# Side-chain changes in a minibinder against a bacterial sulfurtransferase

Target sulfurtransferase sequence: MDVIETDAEGYLRDLSQWSRDVAKRIARDAGVTLGPDHWRLIGVVRDFYGETGVSPAMRPLVKLARERLGDEFGSSIALMRLFPGNPAKLVAKVGGLPRPTNCL

Starting binder sequence: SPTPLSKRQRLAIIYEITRKLVEAGSEREIRGVMDEYEMSAQYFIDEDLELLEREVNRRAPGNPIALDLLQEWLMILYAISQAAAQ

Co-folded model of the target and the binder:
């Protein structure tokens, strides 16, 4: 993986090039060091994408995180501690997934 | 860092924001509440913001515009609270 191509917002141009090393690089460029809880949320979002074909927007993401990871993940604040700013956008980017849908 | 408000003072503000968001009848009114209270976030801790999110969701289930605007606003409030904590 010598050259990883991303668009102007930092999303992978070729989603099949994703790997854990690519995820670490995208996260580091955003100022995030990936720990165990980050990887758990990335995994949930990647599984959801595999099941549905979409990256979740913020309100669905909070609900999904609560359902699959427990109440400690089930708030906007908990997600912002892991992925600051817009967690739905950042976790999709780090997870090698398309931009979240912009509807509820 | 600046002297924080007491827990009682922070709770009073959170419940006032909640009430005003729940009672707002339009997007304009919701944004007006947000403008009025945004800088109060400099006094909030994580638990205050989690309470705000929980209470508005509990009390305003029939107001999806308020819930969507709150979601975006929480990103701003969190940023302000974190900056003030440094």
């Amino acid at each position: 993986m010598d050259v990883i191509e991303t668009d102007a917002e930092g999303y992978l141009r070729d989603l099949s090039q994703w790997s854990r090393d690519v995820a670490k690089r995208i996260a580091r460029d955003a100022g995030v060091t990936l720990g165990p809880d980050h990887w758990r949320l990335i995994g949930v979002v990647r599984d959801f994408y595999g099941e549905t074909g979409v990256s979740p927007a913020m309100r669905p993401l909070v609900k999904l995180a609560r359902e699959r990871l427990g109440d400690e993940f089930g708030s906007s604040i908990a997600l912002m501690r892991l992925f600051p700013g817009n967690p739905a956008k950042l976790v999709a980017k780090v997870g090698g997934l398309p931009r979240p849908t912009n509807c509820l | 860092s600046p002297t924080p408000l007491s827990k009682r003072q922070r709770l009073a503000i959170i419940y006032e924001i909640t009430r005003k968001l729940v009672e707002a009848g339009s997007e304009r009114e919701i944004r007006g509440v947000m403008d009025e209270y945004e800088m109060s976030a400099q006094y909030f801790i994580d638990e205050d913001l989690e309470l705000l999110e929980r209470e508005v969701n509990r009390r305003a289930p029939g107001n999806p515009i308020a819930l969507d605007l709150l979601q975006e606003w929480l990103m701003i409030l969190y940023a302000i609270s974190q900056a003030a904590a440094q």

All structures and effects described here were computed, not measured in experiments.

## Trial 1: L to A at position 49, L to K at position 74

Replacing these two binder leucines gave a far poorer predicted binder, with no reliable placement on the target. L49, in helix 3, had rested against target I77, while L74, in helix 4, had grazed target S76 and M80. Lost nonpolar surface or a partly buried charge could have been responsible.

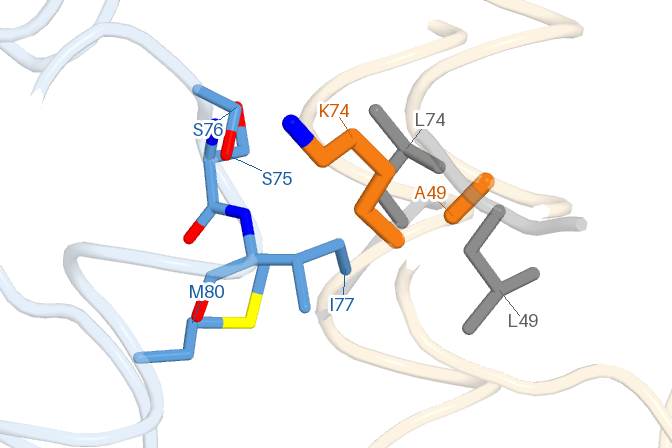
L to A at position 49 and L to K at position 74, overlaid on the parent pose, with old side chains gray, new ones orange and target S75, S76, I77 and M80 blue. Only one of the repeated predictions is pictured each time, with dashes for its possible hydrogen bonds; the text goes by what most predictions agree on, which may be fewer bonds.

## Trial 2: R to A at position 8, E to I at position 50

Predicted affinity was higher with A8 and I50, and this variant became the parent sequence. Position 8, in helix 1, made no lasting target contact in either form. In helix 3, E50 had formed a hydrogen bond to target S75 and a salt bridge to target R81. I50 gave up both but still lay against target S75 and I77. A nonpolar neighbor may have suited I77 better than a carboxylate did, although neither change was tested alone.

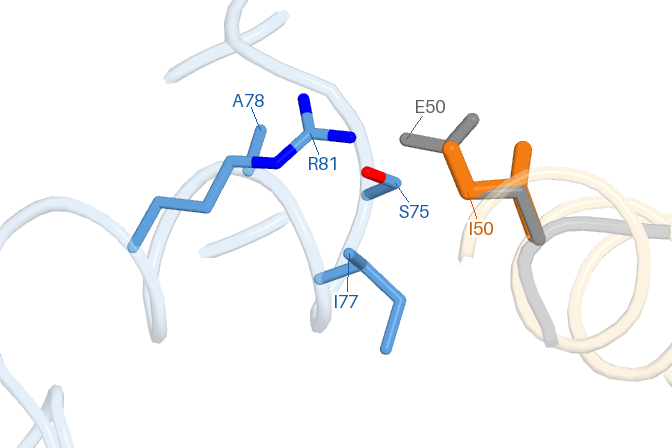
E to I at position 50, beside target S75, I77, A78 and R81.

## Trial 3: I to V at position 50, Y to R at position 78

The V50 and R78 variant had far lower predicted affinity and no dependable binding mode. The ring of Y78, in helix 4, had covered target I77 and M80, a nonpolar patch probably ill suited to arginine. Valine also offered one carbon fewer to target S75 and I77.

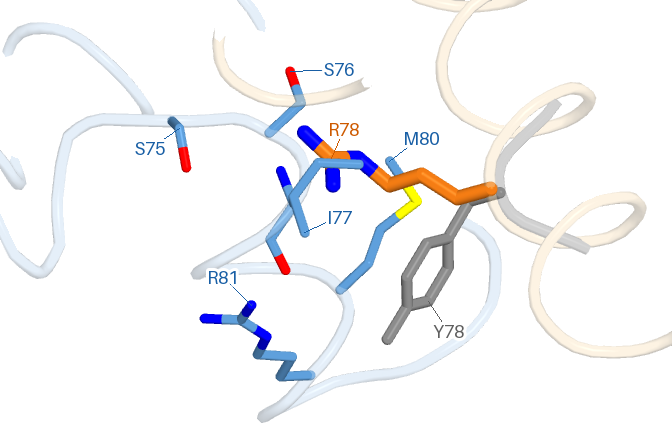
Y to R at position 78, overlaid on the parent pose near target I77, M80 and R81.

## Trial 4: D to R at position 46, L to M at position 49

Introducing R46 and M49 into helix 3 made a much poorer predicted binder, whose position was uncertain. D46 had touched target I77 and formed a salt bridge with target R81, so reversing its charge plausibly caused repulsion. Flexible methionine may also have fitted I77 less well than leucine.

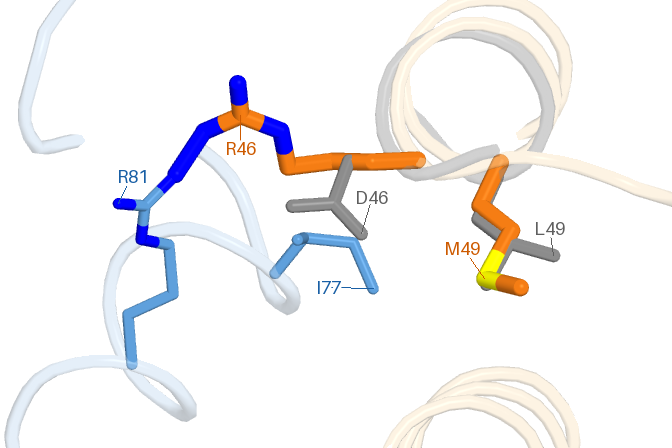
D to R at position 46 and L to M at position 49, with target I77 and R81.

## Trial 5: I to M at position 50, D to N at position 68

With M50 and N68, predicted affinity fell steeply and no clear complex emerged. D68, in helix 4, had made a salt bridge to target R59, which a neutral amide could not reproduce. Methionine meanwhile lacked the branched shape that I50 had presented to target S75 and I77.

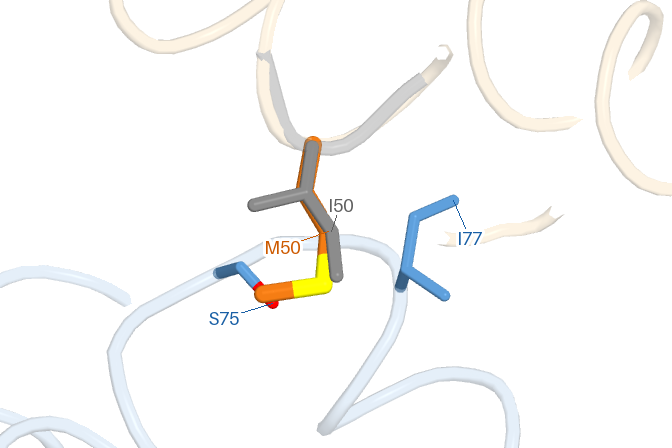
I to M at position 50, overlaid on the parent pose beside target S75 and I77.

## Trial 6: I to S at position 50, M to Y at position 75

S50 combined with Y75 yielded a far poorer predicted binder. The small, polar serine scarcely reached target S75 and I77. Binder M75, in helix 4, had nestled among target M58, M80 and N86; tyrosine kept the latter two and added G85 and P87, but lost M58. The rigid ring may have been unable to follow methionine's path into this site.

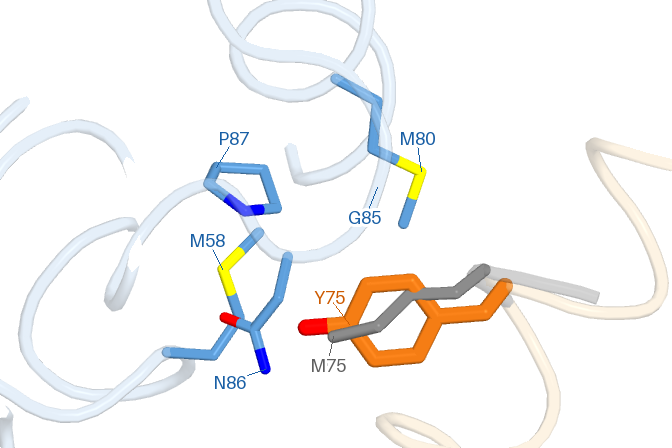
M to Y at position 75, among target M58, M80, G85, N86 and P87.

## Trial 7: I to E at position 50, M to K at position 75

Restoring E50 while introducing K75 lowered predicted affinity greatly and left the binder without a credible placement. E50 had been compatible with a defined interface in the starting design, so suspicion fell mainly on lysine, which would have brought a charge between target M58 and M80.

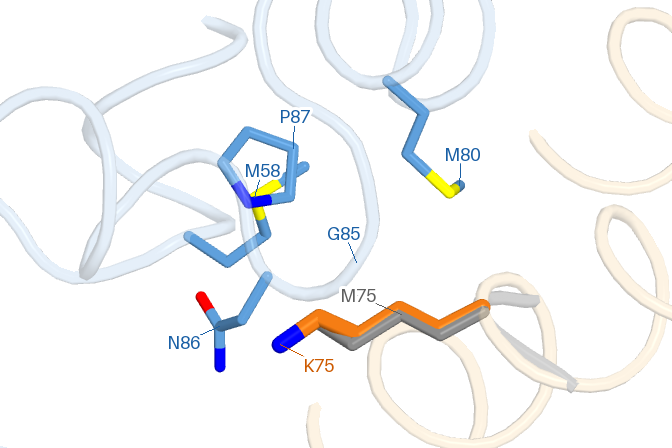
M to K at position 75, overlaid on the parent pose near target M58, M80 and N86.

## Trial 8: D to N at position 46, L to A at position 74

A much poorer predicted binder resulted from N46 and A74, and its contacts could not be assigned. Asparagine kept the size of D46 but not the charge that had paired with target R81. L74 had only skimmed the target, so any cost of shortening it may have arisen within the binder.

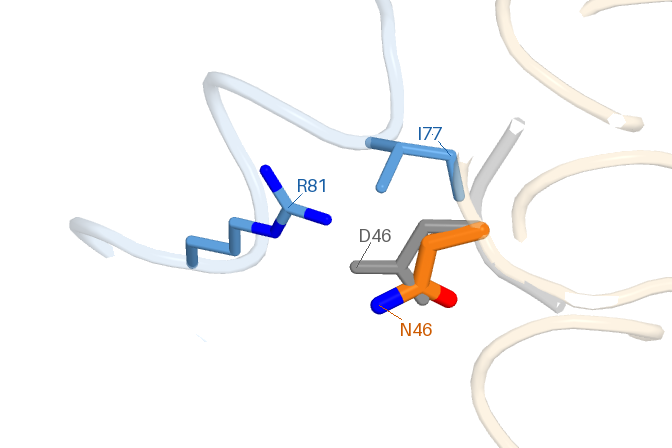
D to N at position 46, with target I77 and R81.

## Trial 9: S to N at position 1, A to R at position 12

Predicted affinity was essentially unchanged by N1 and R12, and the parent sequence was retained. Neither the terminal loop position nor the helix 1 position engaged the target steadily, before or after. Binder E72 gained a contact with target L104, without evident benefit.

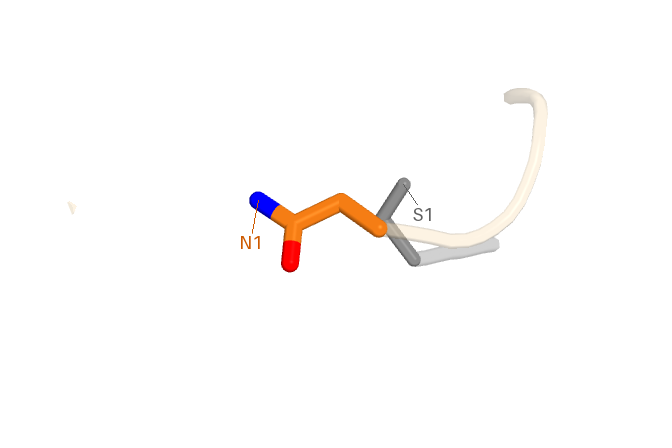
S to N at position 1, with no target residue close enough to draw.

## Trial 10: L to F at position 49, E to D at position 53

The pairing of F49 and D53 had much lower predicted affinity, with no settled binding geometry. E53, in helix 3, had made hydrogen bonds to target S76, including its backbone, and the shorter aspartate may have fallen short despite its identical charge. Phenylalanine could also have crowded target I77.

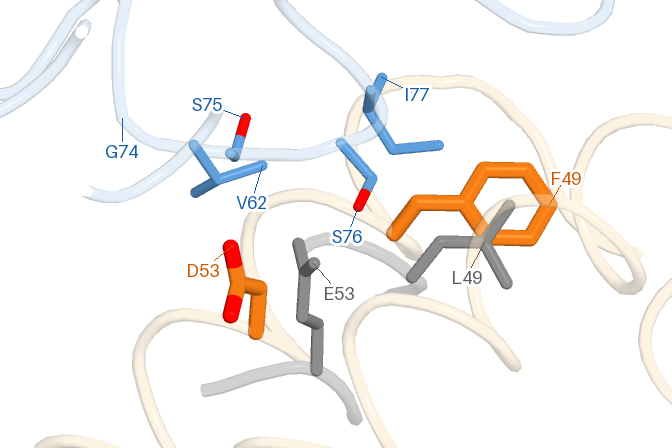
L to F at position 49 and E to D at position 53, near target S75, S76 and I77.

## Trial 11: L to V at position 49, D to Y at position 68

Substituting V49 and Y68 produced a far poorer predicted binder that could not be placed reliably. Tyrosine removed the negative charge opposite target R59, and valine had less reach than leucine toward target I77. Either loss might have sufficed.

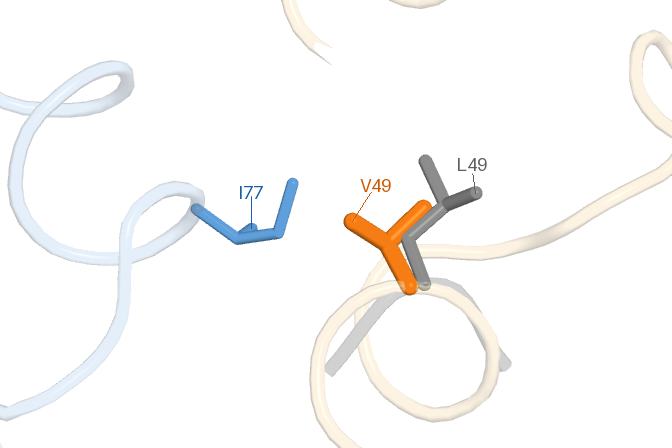
L to V at position 49, overlaid on the parent pose beside target I77.

## Trial 12: E to R at position 53, L to K at position 74

Two basic residues, R53 and K74, left predicted affinity far lower and the complex ill defined. Arginine could not accept hydrogen bonds from target S76 as glutamate could, and lysine put a charge near target M80. Added positive charge may also have been unwelcome on approaching target R59 and R81.

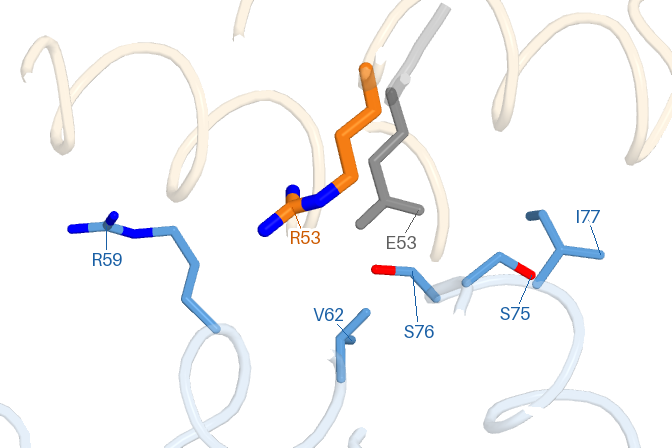
E to R at position 53, overlaid on the parent pose near target R59, V62 and S76.

## Trial 13: I to V at position 50, E to Y at position 53

The variant carrying V50 and Y53 was a much poorer predicted binder, of uncertain orientation. A bulky ring replaced the carboxylate that had engaged target S76, probably disrupting those hydrogen bonds. As in trial 3, the cost of a smaller residue beside target I77 could not be separated out.

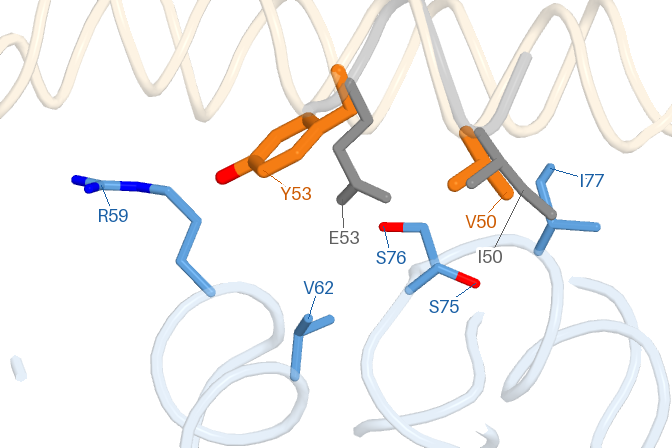
I to V at position 50 and E to Y at position 53, overlaid on the parent pose near target S75, S76 and I77.

## Trial 14: E to N at position 53, Q to T at position 71

Predicted affinity dropped sharply with N53 and T71, and no trustworthy arrangement was found. Q71, in helix 4, had lain along target M58 and R59 and, like E53, hydrogen bonded to target S76. Both replacements were polar but shorter, suggesting that polarity without reach was insufficient.

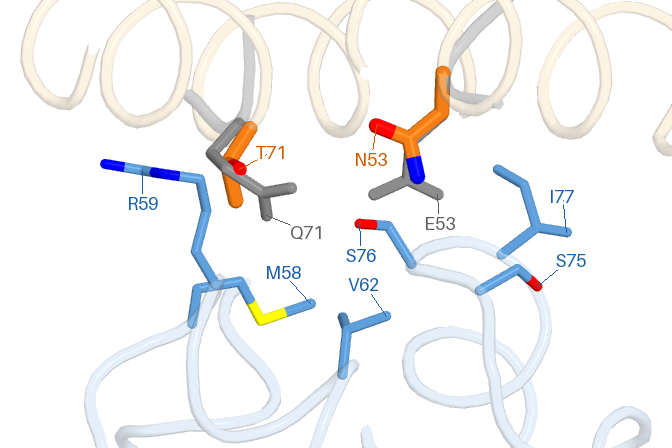
E to N at position 53 and Q to T at position 71, overlaid on the parent pose near target M58, R59 and S76.

## Trial 15: D to V at position 46, L to V at position 49

Valine at both positions gave far lower predicted affinity and an unresolved interface. The changes removed the charged partner of target R81 and reshaped the surface that had met target I77. Valine's modest helix propensity may also have weakened helix 3.

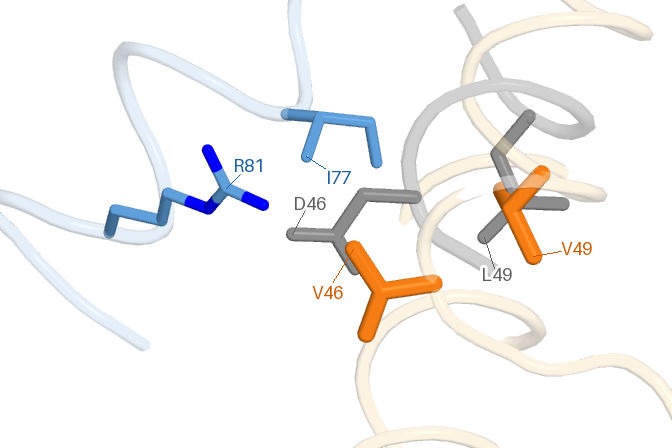
D to V at position 46 and L to V at position 49, with target I77 and R81.

## Trial 16: L to Q at position 67, M to L at position 75

Placing Q67 and L75 in helix 4 made a far poorer predicted binder. Q67 preserved leucine's contact with target R59 and added a hydrogen bond to it. L75, however, kept only target M80, losing M58 and N86, and binder Q71 also parted from target M58. The lost packing plausibly outweighed the new bond.

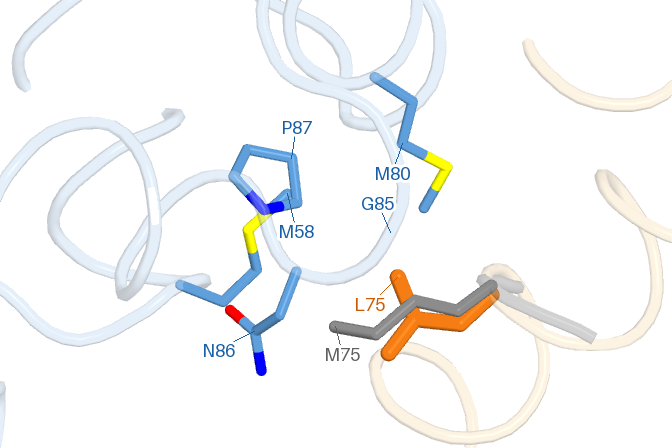
M to L at position 75, near target M58, M80 and N86.

## Trial 17: L to F at position 21, W to F at position 73

Phenylalanine at both positions gave a better predicted binder, which became the parent sequence. Neither position 21, in helix 1, nor position 73, in helix 4, held a persistent target contact before or after, and binder I50 lost its contact with target S75. The contacts did not explain the gain; altered packing within the binder was one possibility.

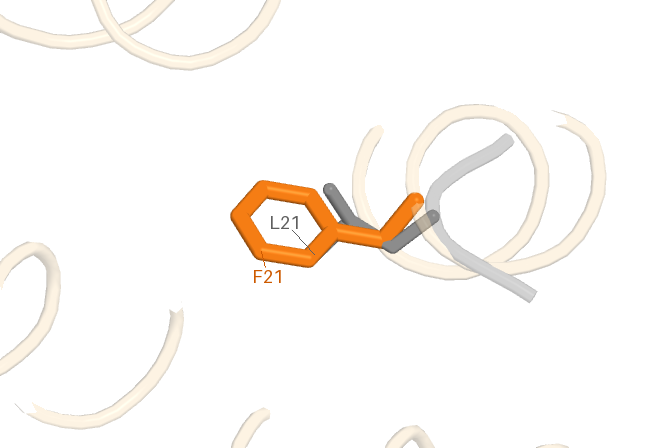
L to F at position 21, with no target residue close enough to draw.

## Trial 18: L to S at position 49, M to V at position 75

Relative to the new parent sequence, predicted affinity was much lower with S49 and V75. Serine still met target I77, though with little nonpolar surface to offer. Valine lost target M58 and N86 and only brushed M80 and G85, apparently too short to fill the site. A new contact between binder D68 and target L104 did not compensate.

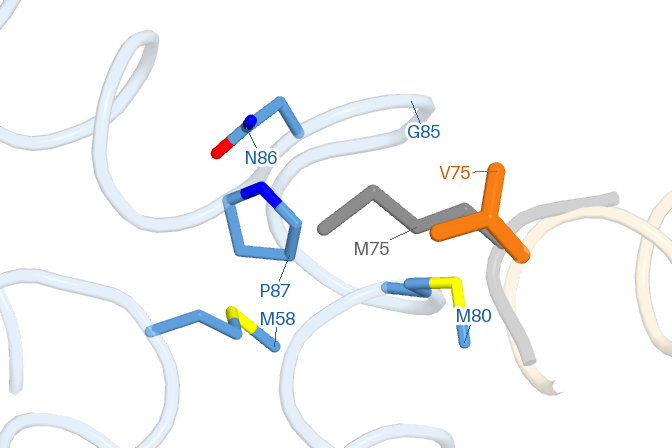
M to V at position 75, near target M58, M80, G85 and N86.

## Trial 19: Q to K at position 71, L to F at position 74

K71 together with F74 made a far poorer predicted binder, lacking a convincing placement. Lysine replaced the amide that had bonded to target S76 and would have set a positive charge beside target R59. The larger F74 may have crowded target S76 and M80.

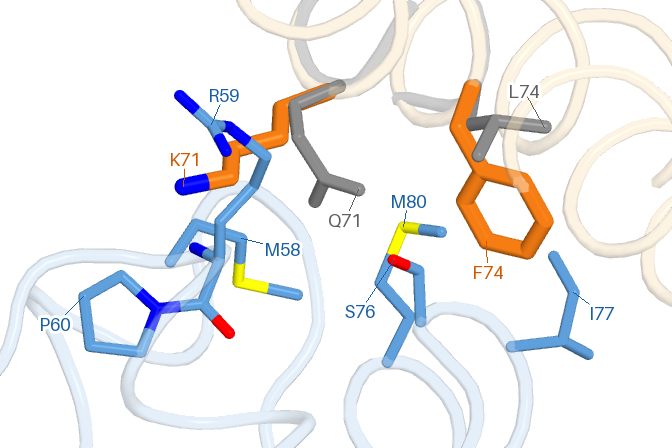
Q to K at position 71 and L to F at position 74, overlaid on the parent pose near target M58, R59, S76 and M80.

## The final design and the target's preferences

The best design came from trial 17 and was a far better predicted binder than the start. It carried R to A at position 8, L to F at position 21, E to I at position 50 and W to F at position 73, and its interface was modelled with confidence.

Final binder sequence: SPTPLSKAQRLAIIYEITRKFVEAGSEREIRGVMDEYEMSAQYFIDEDLILLEREVNRRAPGNPIALDLLQEFLMILYAISQAAAQ

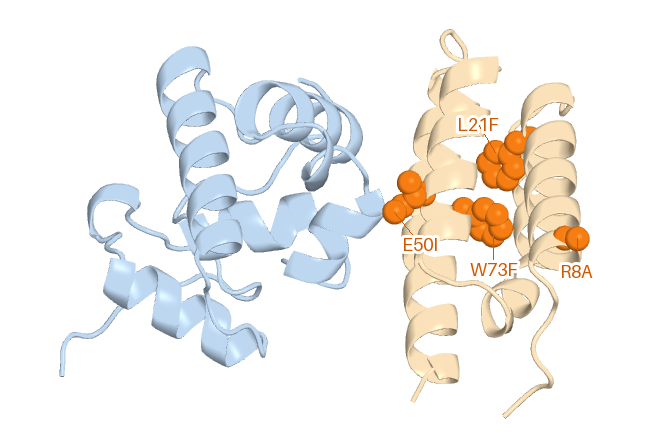
The final complex, with the target pale blue, the binder pale orange and side chains that differ from the start as orange spheres.

The predictions favored a nonpolar center built from binder helices 3 and 4, although the paired changes made each position's role an inference. Binder L49, I50 and aromatic Y78 surrounded target I77, with Y78 also reaching target M80. The long, unbranched binder M75 spanned target M58, M80 and N86, whereas tyrosine, leucine and valine all missed M58.

Around this center, the predictions favored polar groups of matching charge and length. Acidic binder D46 and D68 paired with target R81 and R59 respectively, and binder L67 lay against R59. Binder E53 and Q71 were long enough to hydrogen bond to target S76. Leucine was preferred at binder position 74 despite its slight contact, as was the pair F21 and F73, which had no steady contact at all.

The predictions disfavored variants that neutralized or reversed the acids at positions 46, 53 and 68, shortened the partners of target S76, resized the nonpolar residues at the interface, or brought positive charge into it.